User: The target is a Roadblock/LAMTOR2 domain-containing protein from TACK group archaea: MSKVTVTRKKLEELLEDLEKRSDITASALVTRDGLVMASALPKDVDEDAISAMAGMMLGLGNRVGTVLKRGSVEQVIINGRDGFAILTDCGQAVLIALAPSEAKLGILLYEMKETANMVKNMFR

The starting minibinder is: MASVSLRITLVKKTPDGKIVLKFQLIDDDDDGDGPARPPIYVTVDEDDDFEEIMEKVEQALERYKAQ

The predicted pose of the binder on its target:
């Protein structure tokens, strides 16, 4: 069985599909080390800064989960005045999404988890 | 299987430039019947960089563990 090759175009298709299925207006996939794998973020967003922070923010979530005795954390949600920023653990990658304030958070989290599972499977 | 999410909310910005952040853990299948999870509140300065914020969060977690 041939191994599926992961490419930037394949990852961009995943991001496009996620945006079609949800209220997400911008998204990106980055490595845990802060390298951009695929991006659909606005030009005025500092991709390098967000990429560098993404893995550290998930690490923070796991630390909070451990302290509160709730185990590992798979998603970090930043509830901002102008909308949501959401980070989802994809194993070797982090999925970043921006959504407006009116988005239904539960549906959004579900769709990001489904996409994260697809990403995890691509890197098995 | 249920996953756990961390929600970070800016609760308050004081006139002297302090920001209070609320850290909450949320299960994705929580229907509100489960035990309440206590949030953690962390105060940072609005001009802190990311590493300074992380340091203050770590200190708050250590104080919480000591209780």
């Amino acid at each position: 069985m041939s191994k599926v090759t992961v490419t930037r175009k394949k990852l961009e298709e995943l991001l496009e599909d996620l945006e079609k299925r949800s209220d997400i207006t911008a998204s990106a996939l980055v490595t845990r080390d802060g390298l951009v794998m695929a991006s659909a973020l606005p030009k005025d967003v500092d991709e390098d800064a967000i990429s560098a922070m993404a893995g550290m923010m998930l690490g923070l979530g796991n630390r909070v989960g451990t302290v509160l005795k709730r185990g590992s954390v798979e998603q970090v949600i930043i509830n901002g005045r102008d909308g949501f920023a959401i980070l989802t653990d994809c194993g070797q990658a982090v999925l970043i999404a921006l959504a407006p304030s009116e988005a239904k958070l539960g549906i959004l989290l579900y769709e990001m988890k489904e996409t994260a599972n697809m990403v995890k499977n691509m890197f098995r | 299987m249920a996953s756990v999410s961390l929600r970070i909310t800016l609760v308050k910005k004081t006139p002297d430039g302090k920001i209070v952040l609320k850290f909450q853990l949320i299960d994705d299948d929580d229907d509100g019947d489960g035990p309440a999870r206590p949030p953690i509140y962390v105060t940072v300065d609005e001009d802190d960089d990311f590493e300074e914020i992380m340091e203050k969060v770590e200190q708050a977690l250590e104080r919480y563990k000591a209780q």

Where do they meet?

Advisor: The binder's first strand pairs with the target strand around Gln75 to Asn79. Its helix and sheet cover a largely hydrophobic target helix bearing Met57, Leu60, Val64 and Leu68, with target Arg63 and Arg70 nearby. All structures and binding effects here are computed, not measured, and may be mistaken.

User: The first mutant carries the binder substitutions Ser3Met and Arg37Met. Ser3 grazes target Glu74, Gln75 and Lys113, and loop residue Arg37 lies against the similarly charged target Arg70. Is predicted binding up, down, or flat?

Advisor: Flat. Met3 packs on target Glu74, and Met37 on target Leu68 and Arg70. Relieving the repulsion brings no net gain here, so the starting design remains the baseline, the best so far.

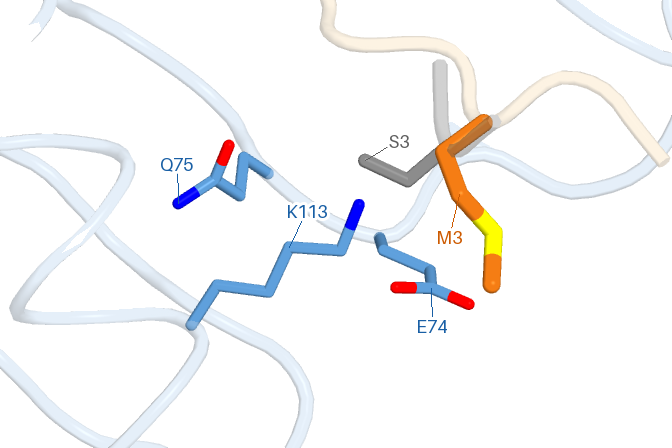
Ser3Met beside target Glu74, Gln75 and Lys113, with the old side chain gray, the new one orange and target residues blue. Here and below, any dashes link polar atoms that lie close in one sampled model; the text follows the consensus of the predictions, so the two can differ.

User: Next are Thr9Asp, where the first strand brushes target Asn79, and Arg37Ser, beside target Arg70 again. Is this mutant expected to bind worse?

Advisor: No, far better, and it becomes the baseline. Asp9 hydrogen-bonds to target Asn79, Ser37 rests on target Leu68, and the binder's Ala36 backbone bonds to target Arg70, though some first-strand contacts lapse. Methionine also removed the charge at 37, so the gain may owe more to serine's small size or to Asp9.

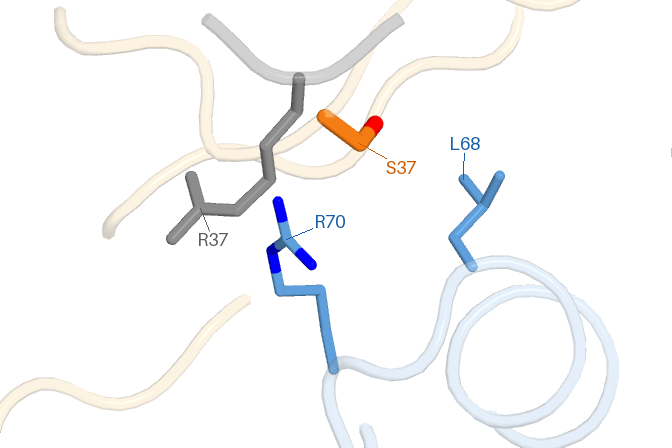
Arg37Ser with target Leu68 and Arg70.

User: Val4 now only skims target Arg70 and Ser72 to Glu74, and Asp33, in the third strand, has no steady contact. Is Val4Ile with Asp33Leu a predicted upgrade?

Advisor: Yes, it's an upgrade, and both carry forward. Ile4 restores a backbone bond with target Glu74, and Leu33 reaches Leu105, Gly106 and Leu109 on another target helix. Covering that hydrophobic patch plausibly outweighs the lost salt bridge from binder Asp28 to target Lys113.

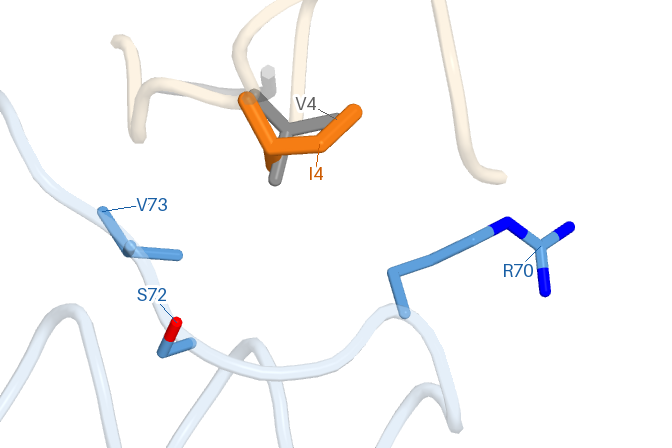
Val4Ile with target Arg70, Ser72 and Val73.

User: Pro35 has no steady contact, while helix residue Lys65 touches target Val67 near the positive target Arg63. Do Pro35Asp and Lys65Leu make the modelled binder stick better?

Advisor: No, they make predicted binding worse. Leu65 still touches target Val67 and Asp35 finds no partner, while binder Leu33 leaves its patch. The proline may have been holding that stretch in place.

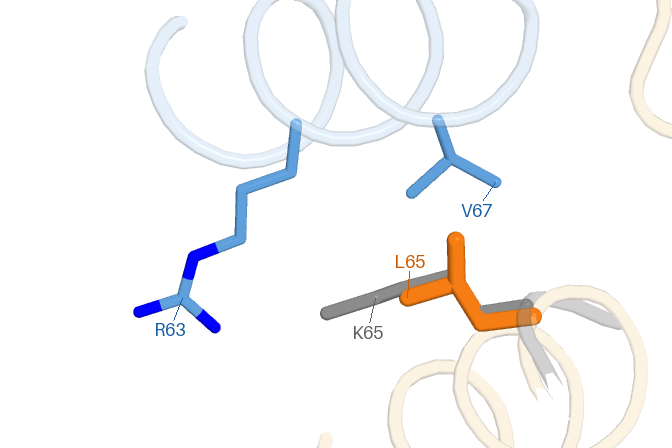
Lys65Leu with target Arg63 and Val67.

User: Leu10 grazes target Asn79, and helix residue Met54 packs on target Leu60. Is predicted binding preserved, improved, or reduced following Leu10Gln and Met54Phe?

Advisor: Preserved, so the baseline stays. Gln10 remains peripheral, and Phe54 touches target Met56 as well as Leu60. There seems to be room for a ring, but no clear reward.

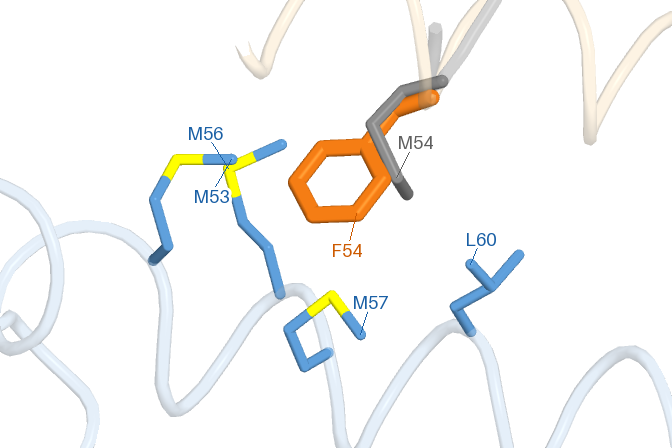
Met54Phe with target Met53, Met56, Met57 and Leu60.

User: Leu25, in the second strand, sits on target Val64, Leu68 and Arg70, and helix residue Tyr64 on target Val67 and Leu68. Weaker or stronger in the predictions: Leu25Ser with Tyr64Trp?

Advisor: Much weaker. Trp64 keeps the tyrosine's contacts, but Ser25 hardly reaches the target, and the binder's Ala36 bond is lost. A small polar side chain probably leaves a gap over the hydrophobic helix, although the tryptophan could contribute.

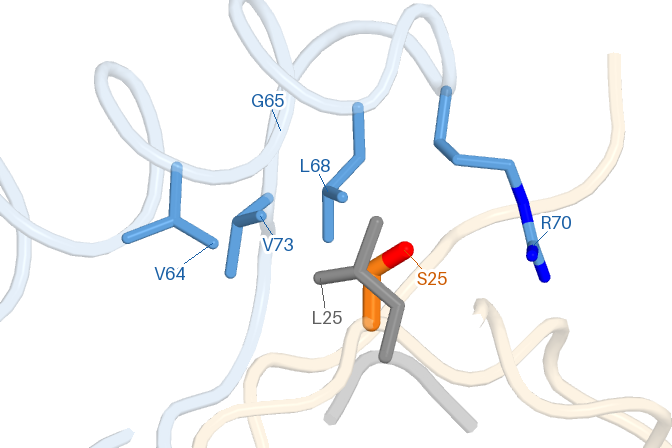
Leu25Ser with target Val64, Gly65, Leu68, Arg70 and Val73.

User: Leu6 packs on target Gly61, Val64 and Val76 while its backbone pairs with the target strand. Helix residue Phe50 covers target Met53, Met56 and Met57. Up, down, or flat: computed binding after Leu6Arg and Phe50Ile?

Advisor: Sharply down, with no reliable bound arrangement predicted. Arginine would bury a charge among nonpolar residues, and isoleucine would cover less of the methionines. Either could be responsible.

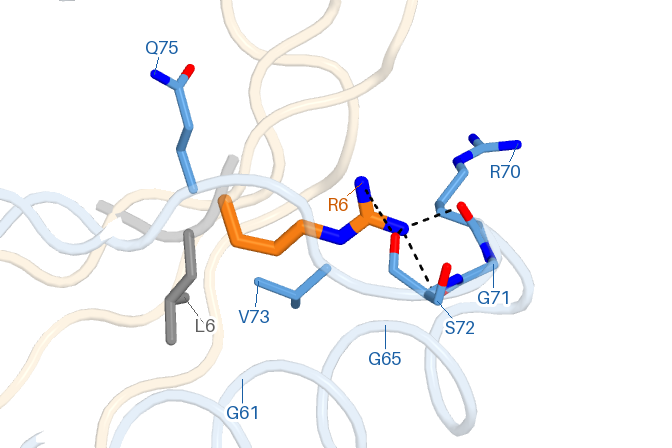
Leu6Arg with target Gly61, Gly65, Val73 and Gln75.

User: Leu10 only brushes target Asn79, as loop residue Pro38 does target Leu68. Is the Leu10Val, Pro38Asp mutant predicted to bind worse?

Advisor: No, about equally, and neither is kept. Both new side chains stay at the fringe, which probably explains the tolerance.

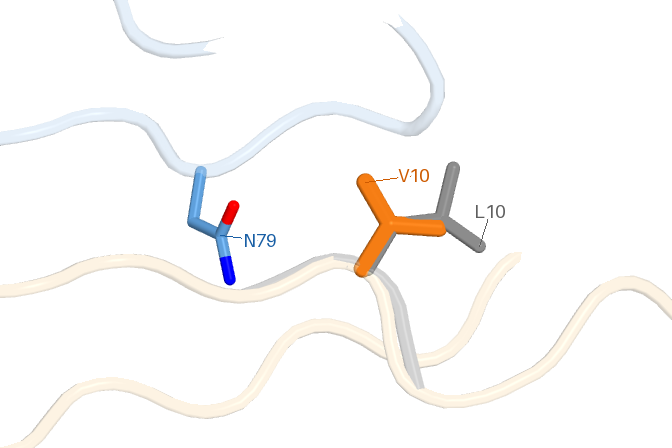
Leu10Val beside target Asn79.

User: Arg7, in the first strand, lies loosely by target Ile77, Asn79, Phe84 and Leu105. Helix residue Leu61 packs on target Val64. Is Arg7Gln with Leu61Phe an expected upgrade over the baseline?

Advisor: No, it's a downgrade. Gln7 packs on target Ile77, and Phe61 still meets target Val64. The contacts don't explain the decline, though the ring may fit less well.

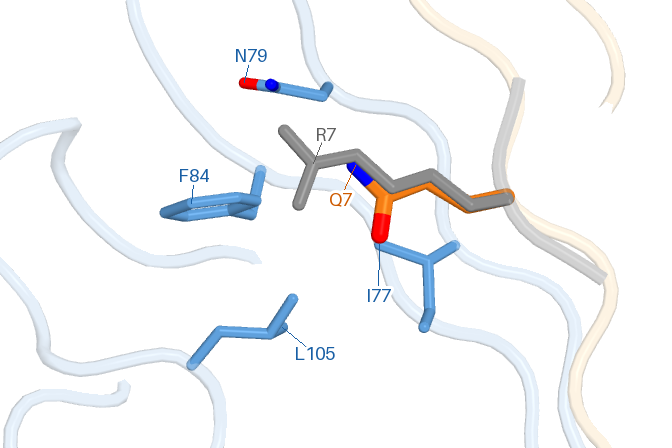
Arg7Gln with target Ile77, Asn79, Phe84 and Leu105.

User: Now Arg7Leu, at that same loose position, comes with Lys13Glu, further along the strand where lysine has no steady contact. Is the binder predicted to stick better?

Advisor: Yes, predicted binding improves, making this the baseline. Leu7 packs on target Ile77, and Glu13 forms a salt bridge with target Arg81. Leucine suits the mostly nonpolar surroundings and glutamate complements the arginine, so both may help.

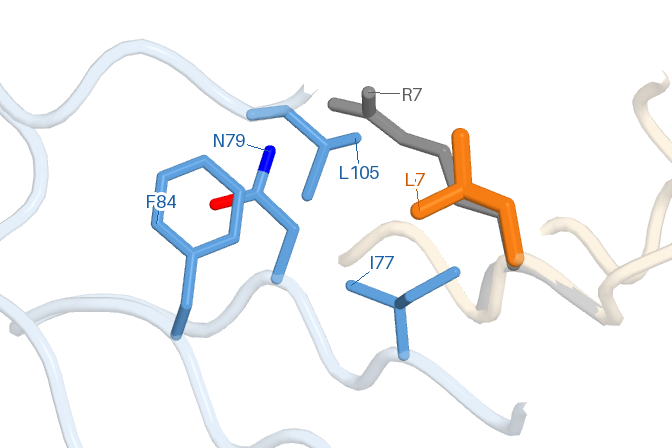
Arg7Leu with target Ile77, Asn79, Phe84 and Leu105.

User: Ile8 packs on target Ile78 and makes backbone bonds with target Ile77 and Asn79, while Met54 touches target Leu60. Is modelled binding preserved, improved, or reduced with Ile8Lys and Met54Phe?

Advisor: Greatly reduced, and the complex can no longer be placed with confidence. Phe54 was tolerated earlier, so suspicion falls on Lys8, which would put a charge into the hydrophobic seam between the paired strands.

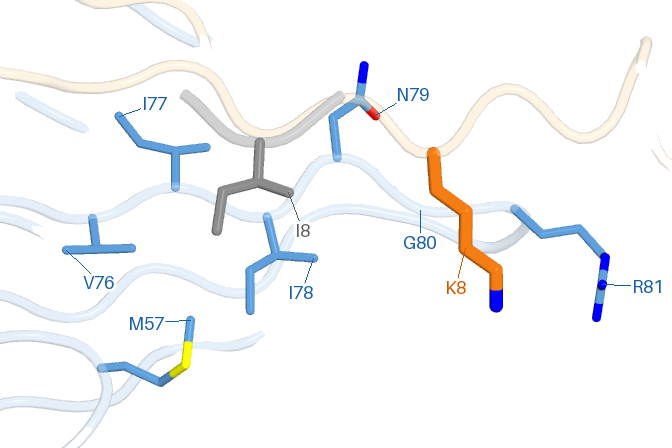
Ile8Lys, laid onto the earlier design's pose, with target Met57, Ile77, Ile78 and Asn79.

User: In the binder helix, Ile53 has no steady contact and Glu58 forms a salt bridge with target Arg63. Is predicted binding weaker or stronger with Ile53Val and Glu58Asp?

Advisor: Neither, so the baseline stands. Val53 stays off the interface and Asp58 keeps the bridge, suggesting that the shorter acid reaches well enough.

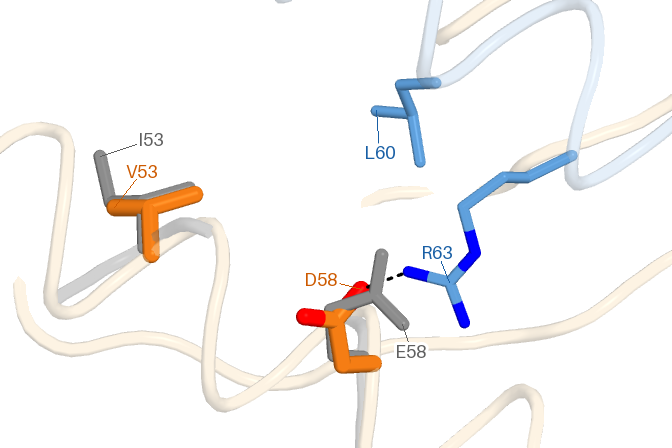
Glu58Asp and Ile53Val with target Leu60 and Arg63.

User: Take Glu58Asp again, at the bridge to target Arg63, with Pro35Asp at the proline that has no steady contact. Is computed binding up, down, or flat?

Advisor: Down. The bridge survives and Asp35 skims target Arg70, but binder Leu33 again loses its patch. Since Asp58 was just tolerated, Pro35Asp is the likely cause.

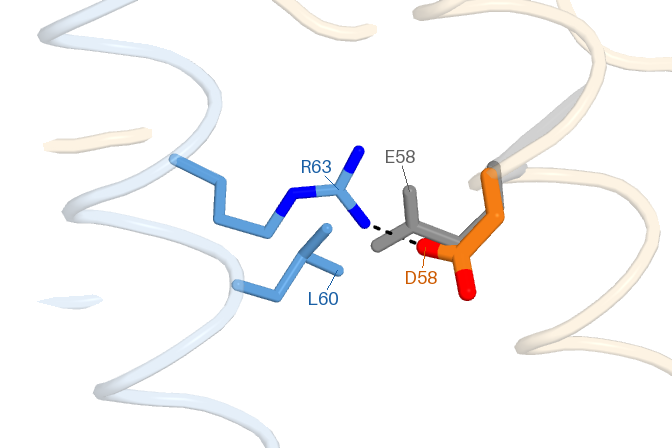
Glu58Asp with target Leu60 and Arg63.

User: Ser5 packs on target Gln75, and the backbone of loop residue Ala36 bonds to target Arg70. Is the Ser5Ala, Ala36Gly mutant expected to bind worse?

Advisor: Yes, worse. Ala5 keeps its contact, but Gly36 loses the bond, binder Ser37 leaves target Leu68, and binder Leu33 slips off target Leu109. Glycine could make the same backbone bond, so added loop flexibility is a plausible reason.

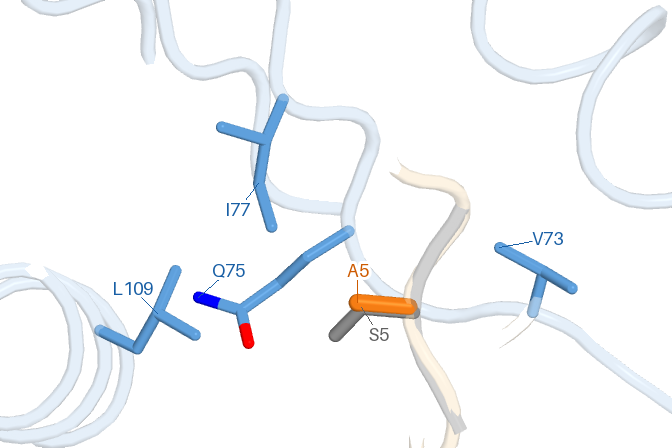
Ser5Ala with target Val73, Gln75, Ile77 and Leu109.

User: Asp28, in the second strand, bridges to target Lys113 in this baseline, and Pro35 has no steady partner. Is Asp28Pro with Pro35Asp a predicted upgrade?

Advisor: No, it's a downgrade. Pro28 touches target Leu109 and binder Asp29 takes over the bridge, while Asp35 contacts nothing steadily. Binder Leu33 lets go once more, fitting an indirect role for Pro35.

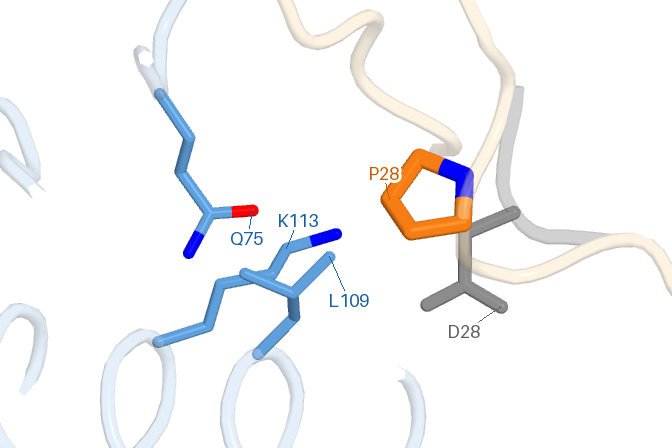
Asp28Pro with target Gln75, Leu109 and Lys113.

User: What about Ser5Ala, against target Gln75, with Asp30Val at a loop position lacking steady contact? Does the modelled binder stick better?

Advisor: No, predicted binding stays roughly where it was, and neither is adopted. Ala5 still packs on target Gln75 and Val30 stays clear. That points to Ala36Gly as the source of the earlier decline.

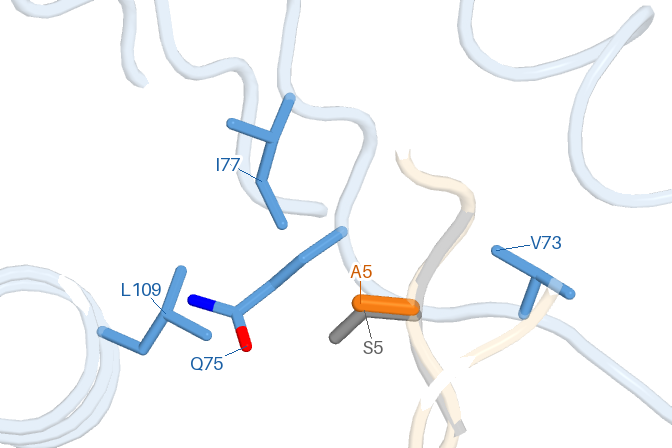
Ser5Ala with target Val73, Gln75, Ile77 and Leu109.

User: Ile4 makes a backbone bond with target Glu74, and Ile40, in the fourth strand, packs on target Leu68. Is expected binding preserved, improved, or reduced following Ile4Leu and Ile40Thr?

Advisor: Reduced. Leu4 keeps the bond and adds packing on target Arg70 and Val73, but binder Thr40 and Ser37 both lose target Leu68. Uncovering that leucine may be the cost, though Leu4 could share the blame.

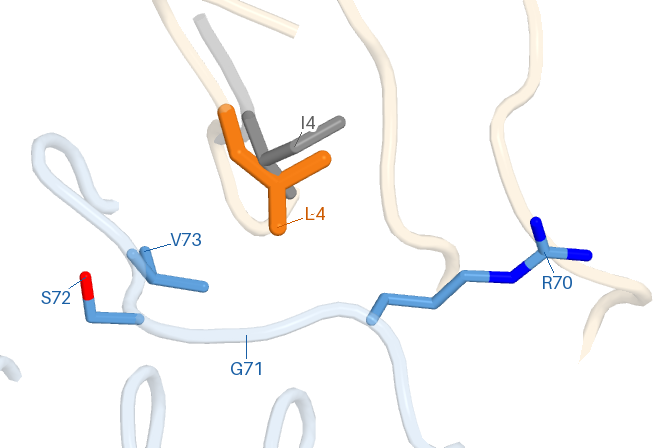
Ile4Leu with target Arg70, Gly71, Ser72 and Val73.

User: Ala36 bonds to target Arg70, and Ser37 rests on target Leu68. Weaker or stronger in the predictions: Ala36Gly with Ser37Asp?

Advisor: Weaker. Asp37 keeps its packing and gains a salt bridge with target Arg70, yet Gly36 loses its bond and binder Leu33 leaves its patch. The new charge pair apparently cannot make up for a looser loop.

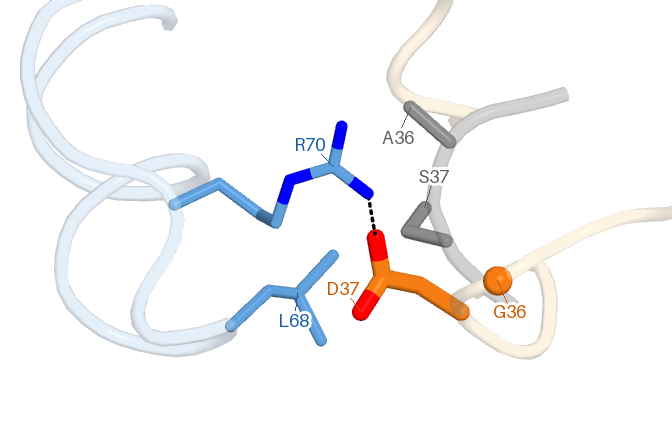
Ser37Asp and Ala36Gly with target Leu68 and Arg70.

User: Ile4 pairs with target Glu74, and Leu61 packs on target Val64. Up, down, or flat: predicted binding after Ile4Met and Leu61Phe?

Advisor: Down. Met4 keeps the backbone bond and adds target Arg70 and Val73, while Phe61 stays on target Val64, so the contacts offer no explanation. Both Phe61 mutants decline, but so do both that replace Ile4.

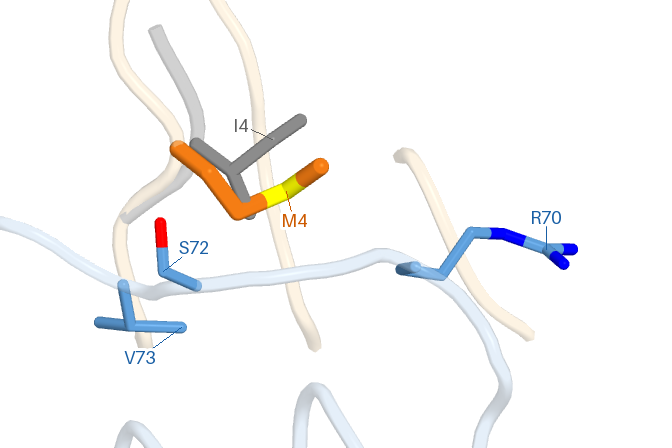
Ile4Met with target Arg70, Ser72 and Val73.

User: Which design comes out best, and what does this target want?

Advisor: The best carries Val4Ile, Arg7Leu, Thr9Asp, Lys13Glu, Asp33Leu and Arg37Ser. Its interface is confidently modelled, and it is predicted to bind far better than the start.

Its sequence is: MASISLLIDLVKETPDGKIVLKFQLIDDDDDGLGPASPPIYVTVDEDDDFEEIMEKVEQALERYKAQ

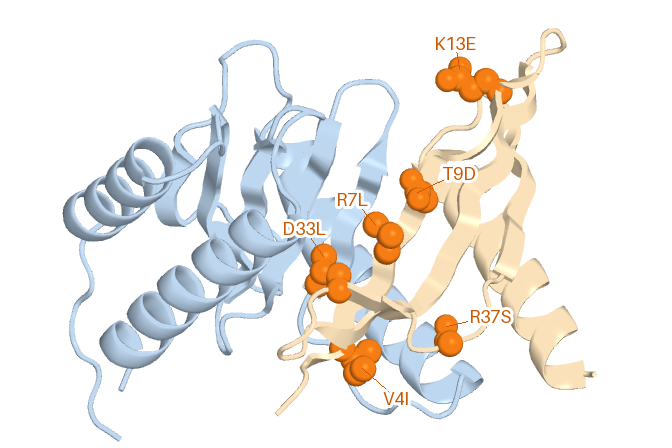
The final complex, with the target pale blue, the binder pale orange and side chains that differ from the start as orange spheres.

The predictions favor a binder strand paired with target Glu74 to Asn79, with hydrophobic side chains at binder positions 4, 6, 7 and 8. They favor nonpolar cover for the main target helix from binder Leu25, Ile40, Phe50 and Leu61, and for target Leu105 and Leu109 from binder Leu33, apparently supported by Pro35 and Ala36.

At the rim, the favored design has serine at 37 and acids at binder positions 9, 13 and 58, facing target Asn79, Arg81 and Arg63. Binder positions 5, 10, 30, 38, 53 and 54 look tolerant of the changes tried.

Because substitutions came in pairs, individual effects are inferred. The predictions most strongly disfavor mutants with a positive charge at 6 or 8 or serine at 25, and also argue against aspartate at 35, glycine at 36, threonine at 40 and phenylalanine at 61.